Student: The target is a Rab GTPase from Dictyosteliales, with this sequence: MATSISSCDITLKILIVGDPSIGKSSLIWRMSENIFPTLEQANINMANSVKSKAIQFGRKQILLKFLDTAGQERFRTISRSFYSTTDIIILSYDQSNQSSFDHLTQWYTEVQRYAKKDCYIALASTKKESTQQVVNPSTAQNFANEKGISFIETSAASGEGVDELVQLVVKGAGEKLYSEENWTKLRVKANENPNSKGTRGGTQSEPRKTGFCQIL

The starting design is a 68-residue minibinder: SEEVFLFLLVFFFIFSDEFNQQEFLAWYKQQEEEGASDQEIYERFYDKFGHKFSDESLEEFVEIVRAQ

The predicted pose of the binder on its target:
Amino acid sequence: MATSISSCDITLKILIVGDPSIGKSSLIWRMSENIFPTLEQANINMANSVKSKAIQFGRKQILLKFLDTAGQERFRTISRSFYSTTDIIILSYDQSNQSSFDHLTQWYTEVQRYAKKDCYIALASTKKESTQQVVNPSTAQNFANEKGISFIETSAASGEGVDELVQLVVKGAGEKLYSEENWTKLRVKANENPNSKGTRGGTQSEPRKTGFCQIL
Amino acid sequence: SEEVFLFLLVFFFIFSDEFNQQEFLAWYKQQEEEGASDQEIYERFYDKFGHKFSDESLEEFVEIVRAQ
Repeated sequence: MATSISSCDITLKILIVGDPSIGKSSLIWRMSENIFPTLEQANINMANSVKSKAIQFGRKQILLKFLDTAGQERFRTISRSFYSTTDIIILSYDQSNQSSFDHLTQWYTEVQRYAKKDCYIALASTKKESTQQVVNPSTAQNFANEKGISFIETSAASGEGVDELVQLVVKGAGEKLYSEENWTKLRVKANENPNSKGTRGGTQSEPRKTGFCQIL
Repeated sequence: SEEVFLFLLVFFFIFSDEFNQQEFLAWYKQQEEEGASDQEIYERFYDKFGHKFSDESLEEFVEIVRAQ
């Protein structure tokens, strides 16, 4: 069933981090719109810094919110605020660009400093389709193993690995959020503002909803 | 300005469950057409959309705006 964004049971906020010009915006476009954007689409409209996609994950209807602030140096002061609310951080590098891989430690350190404790972190490469690959995937896997995070290769251009990356990070975040401790914390926060639950309206006529997605 | 646009877009998107992108984009375009200054846009945003945020988020909004 196609679900409107307003009727999703769980929202997961996704931030993709990494060096500028490694294809983060194209990856967001592939994840959210299932297209590879033209250069004009990728670079022109700042409204595209935010994108949403409703997905079905098992029996849950999940709203994914993507934020791409890469390349916007003016927003460095603001990005701390966004880290603290982000559920999923995808640490990324370009398989054809050694420097972007070498910088992952710096990005990981920034993520660890500002992200919330229950944030799910994964590593993704971009541009798997490139004929000029210089970063050995085994080196990236070793980095991921050292940090205790998962690694997937992707191509926004072909779509390879992108659905797998989405499945991986949604499952991983769900397991963090749905452990008894994390799930309880999420439910408590949802109940702490009972008056606005009433926007409330949350019309009594929506019997299919449970406010929370059922765990699958 | 583009800076204000992006900040408000992202702040609204992140900190409010009632974000409606079409509504925000139309509203922002109207501020530009009226020639509003950046400071006027911040104030008008707070007045029009503030009820869609928690008190904590509004405090953070004010702190970030003052730092710019």

How does it sit on the target?

Tutor: Mostly through its first helix. Binder F5, L6 and L9 lie around target M46 and A47, while binder V10 and I14 meet target L67 and F82. Binder F13 makes a backbone hydrogen bond to target K65, and E60, in the binder's fourth helix, hydrogen-bonds to target S81. All structures and binding changes here are computed predictions, not observations.

Student: The first mutant is I14W/F15K, in helix 1. Binder I14 touches target K13, L67 and F82, and binder F15 rests on target F82 and T85. What happens?

Tutor: Predicted binding is improved, making this the incumbent, the best design so far and the base for further replacements. The pose shifts. W14 adds target I14, K65 and F66 and hydrogen-bonds to target K13 and T86, while binder K15 bonds to target T85. The indole probably fills this largely hydrophobic site better, though neither replacement is tested alone.

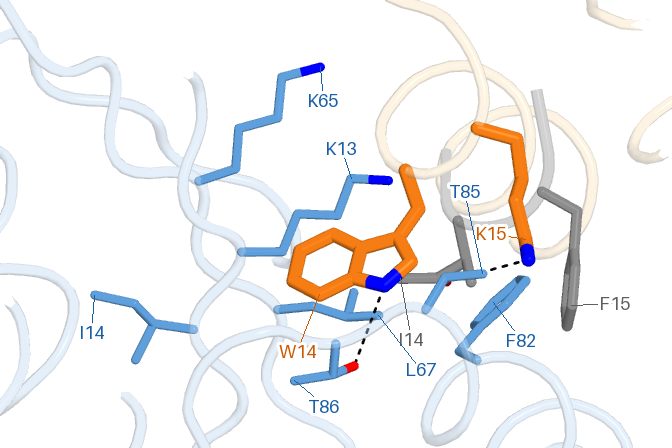
I14W/F15K near target K13, L67, F82 and T86, with old side chains gray, new ones orange and target residues blue. These views use one predicted model apiece and draw its polar contacts as dashes; the description keeps to bonds found in a majority of the models.

Student: What about E18M/E60M? Loop residue E18 grazes target R200, and E60 has its bond to target S81.

Tutor: It ranks worse than the incumbent. The binder shifts, M18 has no lasting contact, and M60 only brushes target S81. Losing a good hydrogen-bond acceptor beside that serine may contribute.

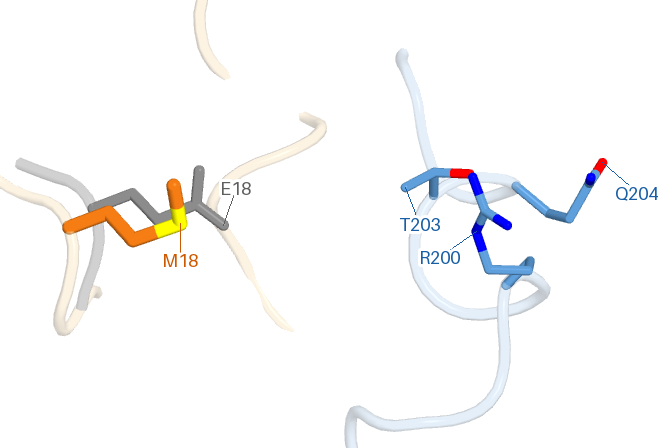
E18M with target R200, T203 and Q204.

Student: E43W/H51Y changes helix 3, where E43 lies against target F212 and C213 and H51 has no steady partner. How does it fare?

Tutor: It underperforms in silico. Neither new ring settles on the target, the pose moves, and binder E2 leaves target M46. A nearby hydrophobic residue apparently does not guarantee tryptophan a place to pack.

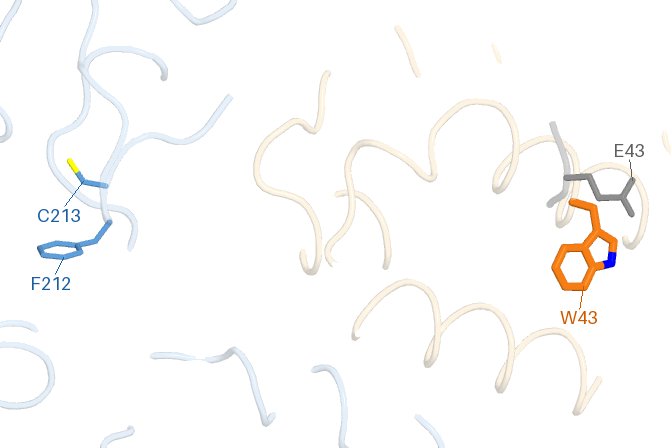
E43W with target F212 and C213.

Student: And Y42H/D55S? Y42 in helix 3 skims target F212, and D55 in helix 4 forms a salt bridge with target K209.

Tutor: Predicted binding is essentially unchanged, so the incumbent stays. Neither new residue holds a target contact, suggesting that those two interactions contribute little.

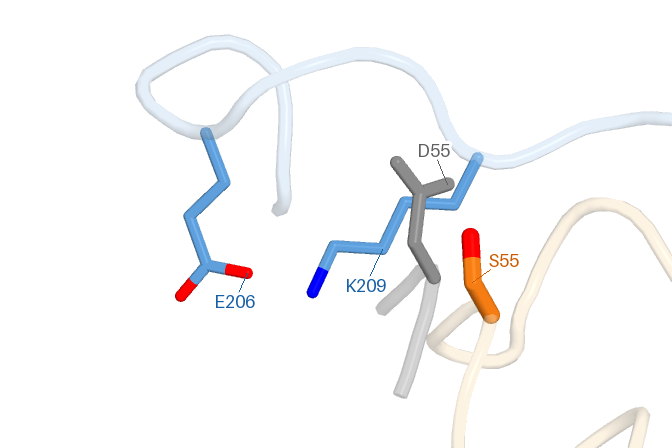
D55S with target E206 and K209.

Student: F11V/F53H replaces a helix 1 ring that contacts target F82 and a loop ring that grazes target K209. What follows?

Tutor: It ranks far worse, and the binder cannot be placed reliably, so there are no new contacts to interpret. The phenylalanines may support the interface, the binder's own fold, or both.

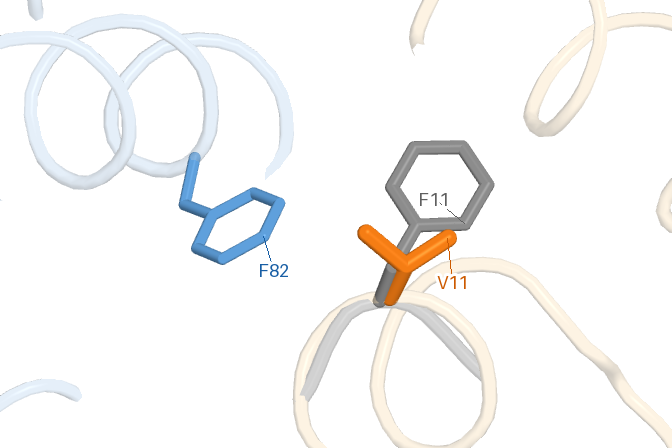
F11V near target F82, with the mutant laid onto the earlier design's pose.

Student: In L9M/D17L, the helix 1 leucine touches target A47 and V50, and the loop aspartate pairs with target R200. What is the result?

Tutor: Predicted binding is reduced. M9 contacts target M46 instead, and L17 finds no partner, although binder F7 gains target F75. Either the altered packing or the lost salt bridge could be responsible.

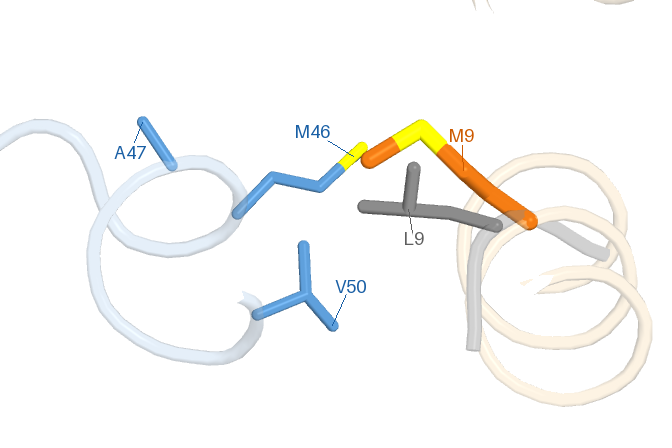
L9M with target M46, A47 and V50.

Student: K52L/S54N alters helix 3 and the following loop, where neither residue steadily touches the target. How does it compare?

Tutor: It outperforms the incumbent in silico and takes its place. L52 and N54 make no steady target contacts either, so the contacts do not explain the gain.

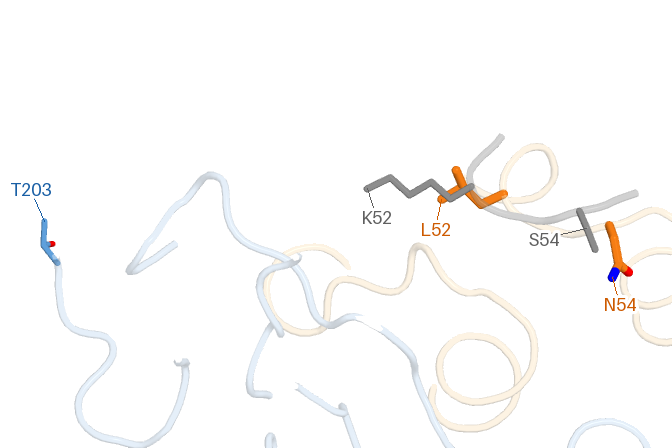
K52L/S54N with target T203.

Student: What does V10Q/K15F do? In helix 1, V10 touches target L67, F75 and F82. Binder K15 lies on target F82 and T85 and bonds to the backbone of target S81.

Tutor: It ranks about level and is not kept. Q10 hydrogen-bonds to target S49, Q72 and the D68 backbone, and F15 lies along target S81, F82 and T85. However, binder W14 loses its bonds to target T86 and the F82 backbone, so gains and losses may cancel.

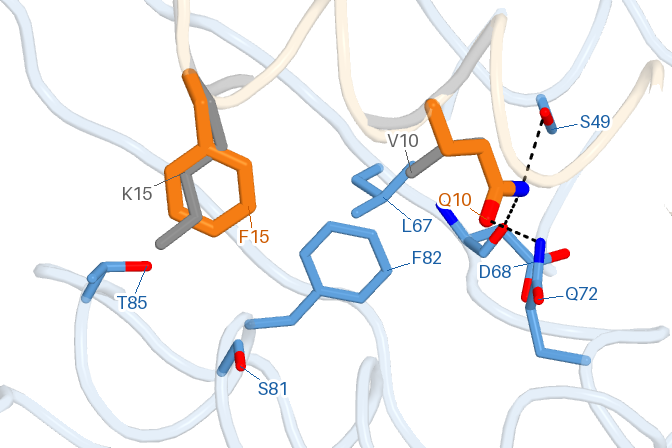
V10Q/K15F near target S49, Q72, F82 and T85, with the old binder laid onto the new pose.

Student: V10E/L25Q changes that same valine, together with L25 in helix 2, which now has no stable target contact. Where does it rank?

Tutor: Better, and it becomes the incumbent. E10 hydrogen-bonds to target S49 while still meeting target L67 and F82. Q25 only grazes target A47, and binder K15 gains a bond to target S84. Glutamate plausibly suits this boundary, with its carbon stem against hydrophobic residues and its tip at a hydroxyl, but Q25 may share the credit.

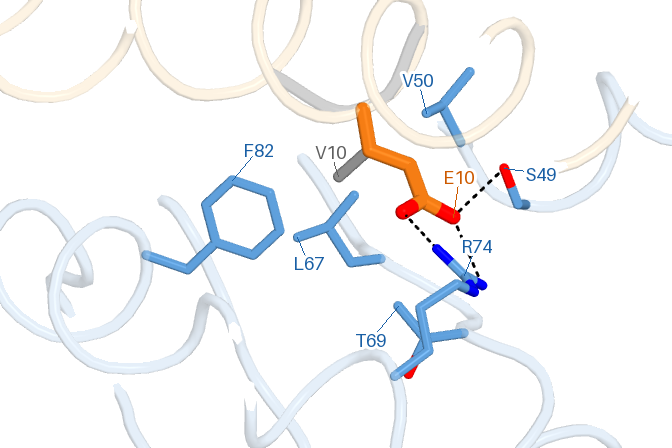
V10E near target S49, L67 and F82, with the old binder laid onto the new pose.

Student: How about L6Q/W14Y in helix 1? L6 rests on target M46, and W14 occupies the site lined by target K13, F66, L67, F82 and T86.

Tutor: This mutant underperforms in silico. In a shifted pose, Q6 keeps target M46 and bonds to target S49. Y14 retains hydrogen bonds to target K13 and T86 but loses target I14, K65 and F66. Tyrosine's smaller ring probably fills the site less fully.

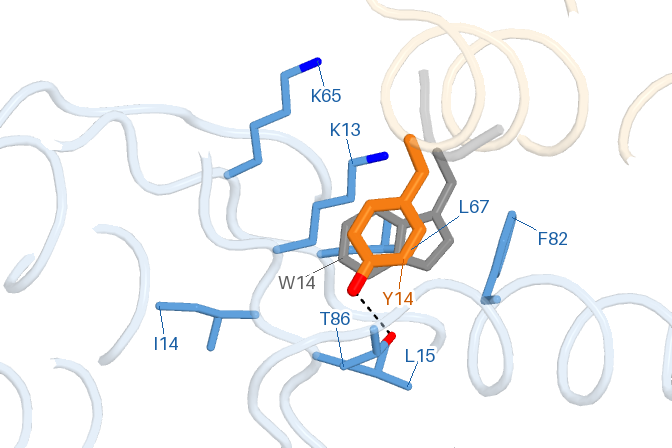
W14Y with target K13, L67, F82 and T86.

Student: E10I/W14I replaces that tryptophan and the glutamate bonded to target S49. What is predicted?

Tutor: Predicted binding is greatly reduced. The pose shifts, leaving I10 touching only target L67 and binder I14 only target F82. Binder K15 also loses bonds to target S84 and the S81 backbone. Isoleucine offers less reach and no side-chain hydrogen bonds, which likely matters here.

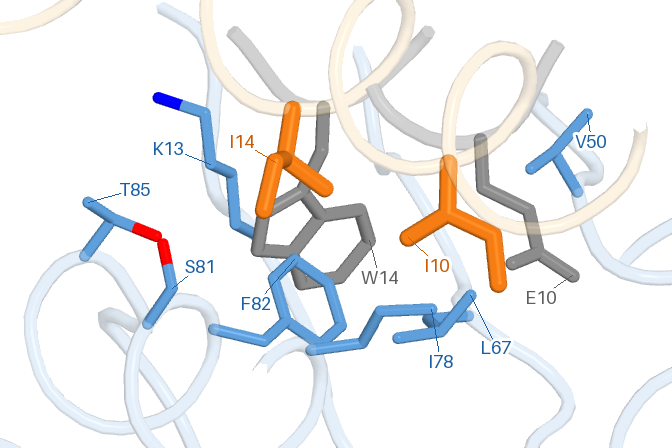
E10I/W14I with target K13, V50, L67 and F82.

Student: And L6M/R66Q? L6 contacts target M46, while R66 in helix 4 lies against target I215 and bonds to its backbone.

Tutor: The two designs rank about equally, and the incumbent remains. M6 still meets target M46, whereas Q66 has no steady partner. Methionine seems an adequate stand-in for leucine, and the arginine contact looks dispensable.

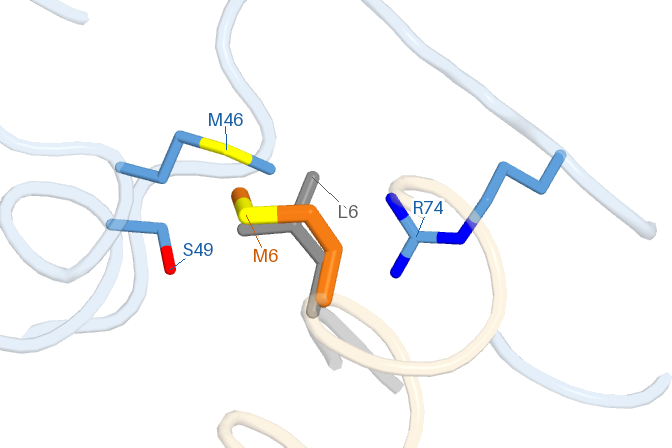
L6M with target M46, S49 and R74.

Student: In Q25I/E60P, the glutamine brushes target A47, and the glutamate touches and bonds to target S81. How does that go?

Tutor: It ranks far worse. Both new residues only skim those partners, the binder moves, and its I64 leaves target I78. Proline removes the hydrogen bond and may distort helix 4. Both mutants replacing E60 fare poorly, though each carries another replacement.

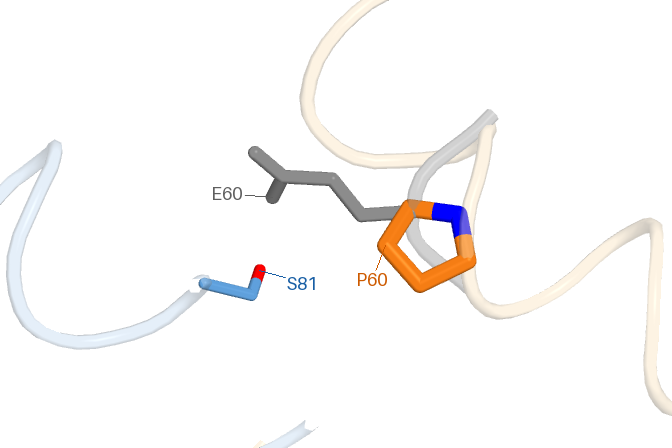
E60P near target S81, with the old binder laid onto the new pose.

Student: V62T/I64R is in helix 4, where V62 contacts target F212 and I215, and I64 contacts target I78. What happens?

Tutor: Predicted binding is reduced. T62 loses its contacts, R64 merely grazes target T77, and binder K15 and E60 each lose a bond to target S81. Polar side chains probably fit these hydrophobic patches poorly.

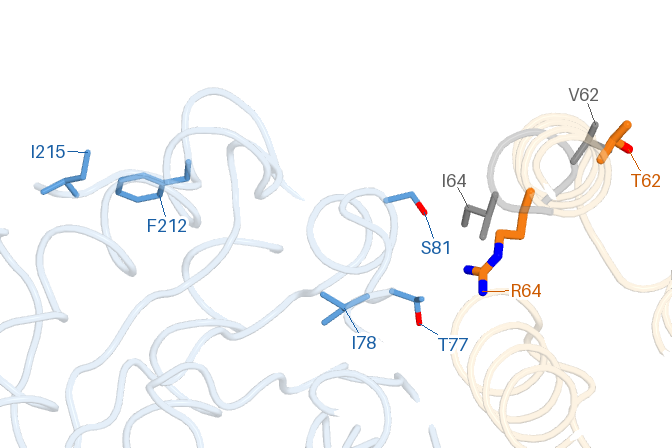
V62T/I64R with target T77, I78, F212 and I215.

Student: What of F11L/W14I? Both helix 1 rings touch target F82, and W14 also reaches target K13, L67 and T86, among others.

Tutor: It underperforms by a wide margin in silico, and no dependable pose emerges. That fits a need for aromatic bulk here, without separating the two positions.

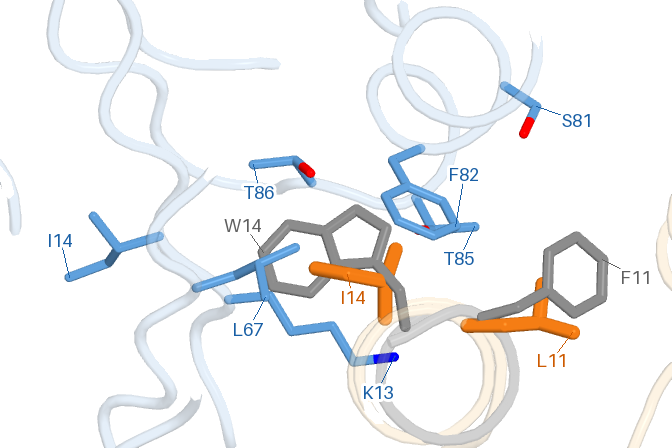
F11L/W14I with target K13, L67, F82 and T86.

Student: Consider F13I/I64V. F13 in helix 1 lies across target V50, K51 and K65, and binder I64 meets target I78. How does it rank?

Tutor: Far worse. The pose shifts, and I13 keeps only target V50, losing the backbone bond to target K65. V64 still touches target I78 and adds target T77, so the missing ring is the likelier cause.

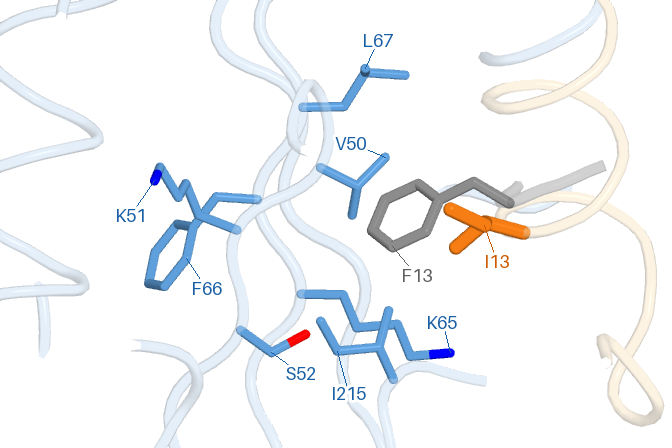
F13I with target V50, K51 and K65.

Student: F13W/G50K changes the same phenylalanine and a helix 3 glycine with no steady target contact. What is the outcome?

Tutor: Predicted binding is reduced. W13 keeps target V50 and K65, trades target K51 for S52, and bonds to the target F66 backbone. Binder K50 finds no partner. As the pose shifts, binder E2, L9 and W14 lose packing with target M46, A47 and T86, respectively. The larger ring may displace the helix, though G50K could also matter.

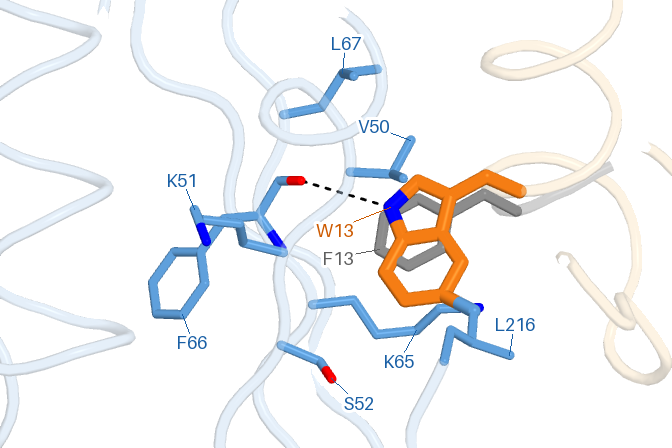
F13W with target V50, S52, K65 and F66.

Student: Which design is best overall?

Tutor: The one carrying V10E/I14W/F15K/L25Q/K52L/S54N. It ranks far better than the start, and its interface is predicted with confidence. Its sequence is: SEEVFLFLLEFFFWKSDEFNQQEFQAWYKQQEEEGASDQEIYERFYDKFGHLFNDESLEEFVEIVRAQ

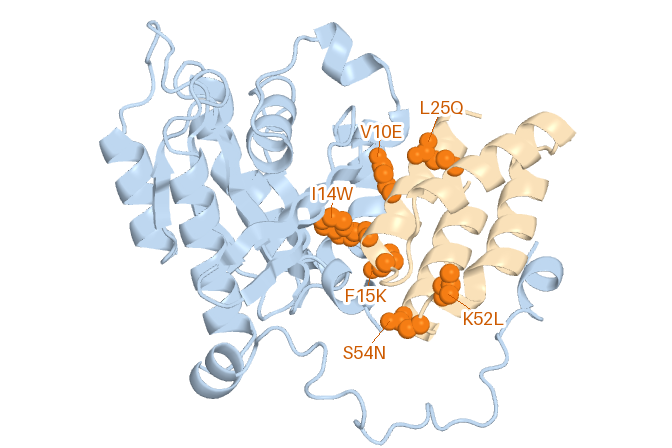
The final complex, with the target pale blue, the binder pale orange and side chains that differ from the start as orange spheres.

Student: So what does this target want from a binder?

Tutor: Replacements come in pairs, so individual roles are inferences. The predictions favor an aromatic core on helix 1: F11 against target F82, F13 across target V50, K51 and K65, and W14 packing around target L67 and F82 while bonding to target T86. Beside it, they favor E10 reaching target S49. Binder K15 bonds to target S81, S84 and T85, although phenylalanine there is tolerated alongside V10Q. Leucine suits binder position 9, and leucine or methionine suits position 6.

On helix 4, they favor a hydrogen-bond acceptor at position 60 for target S81, and aliphatic side chains at 62 and 64 for target F212, I215 and I78. They argue against shrinking the core rings, putting proline at 60, making 62 and 64 polar and, more tentatively, enlarging F13.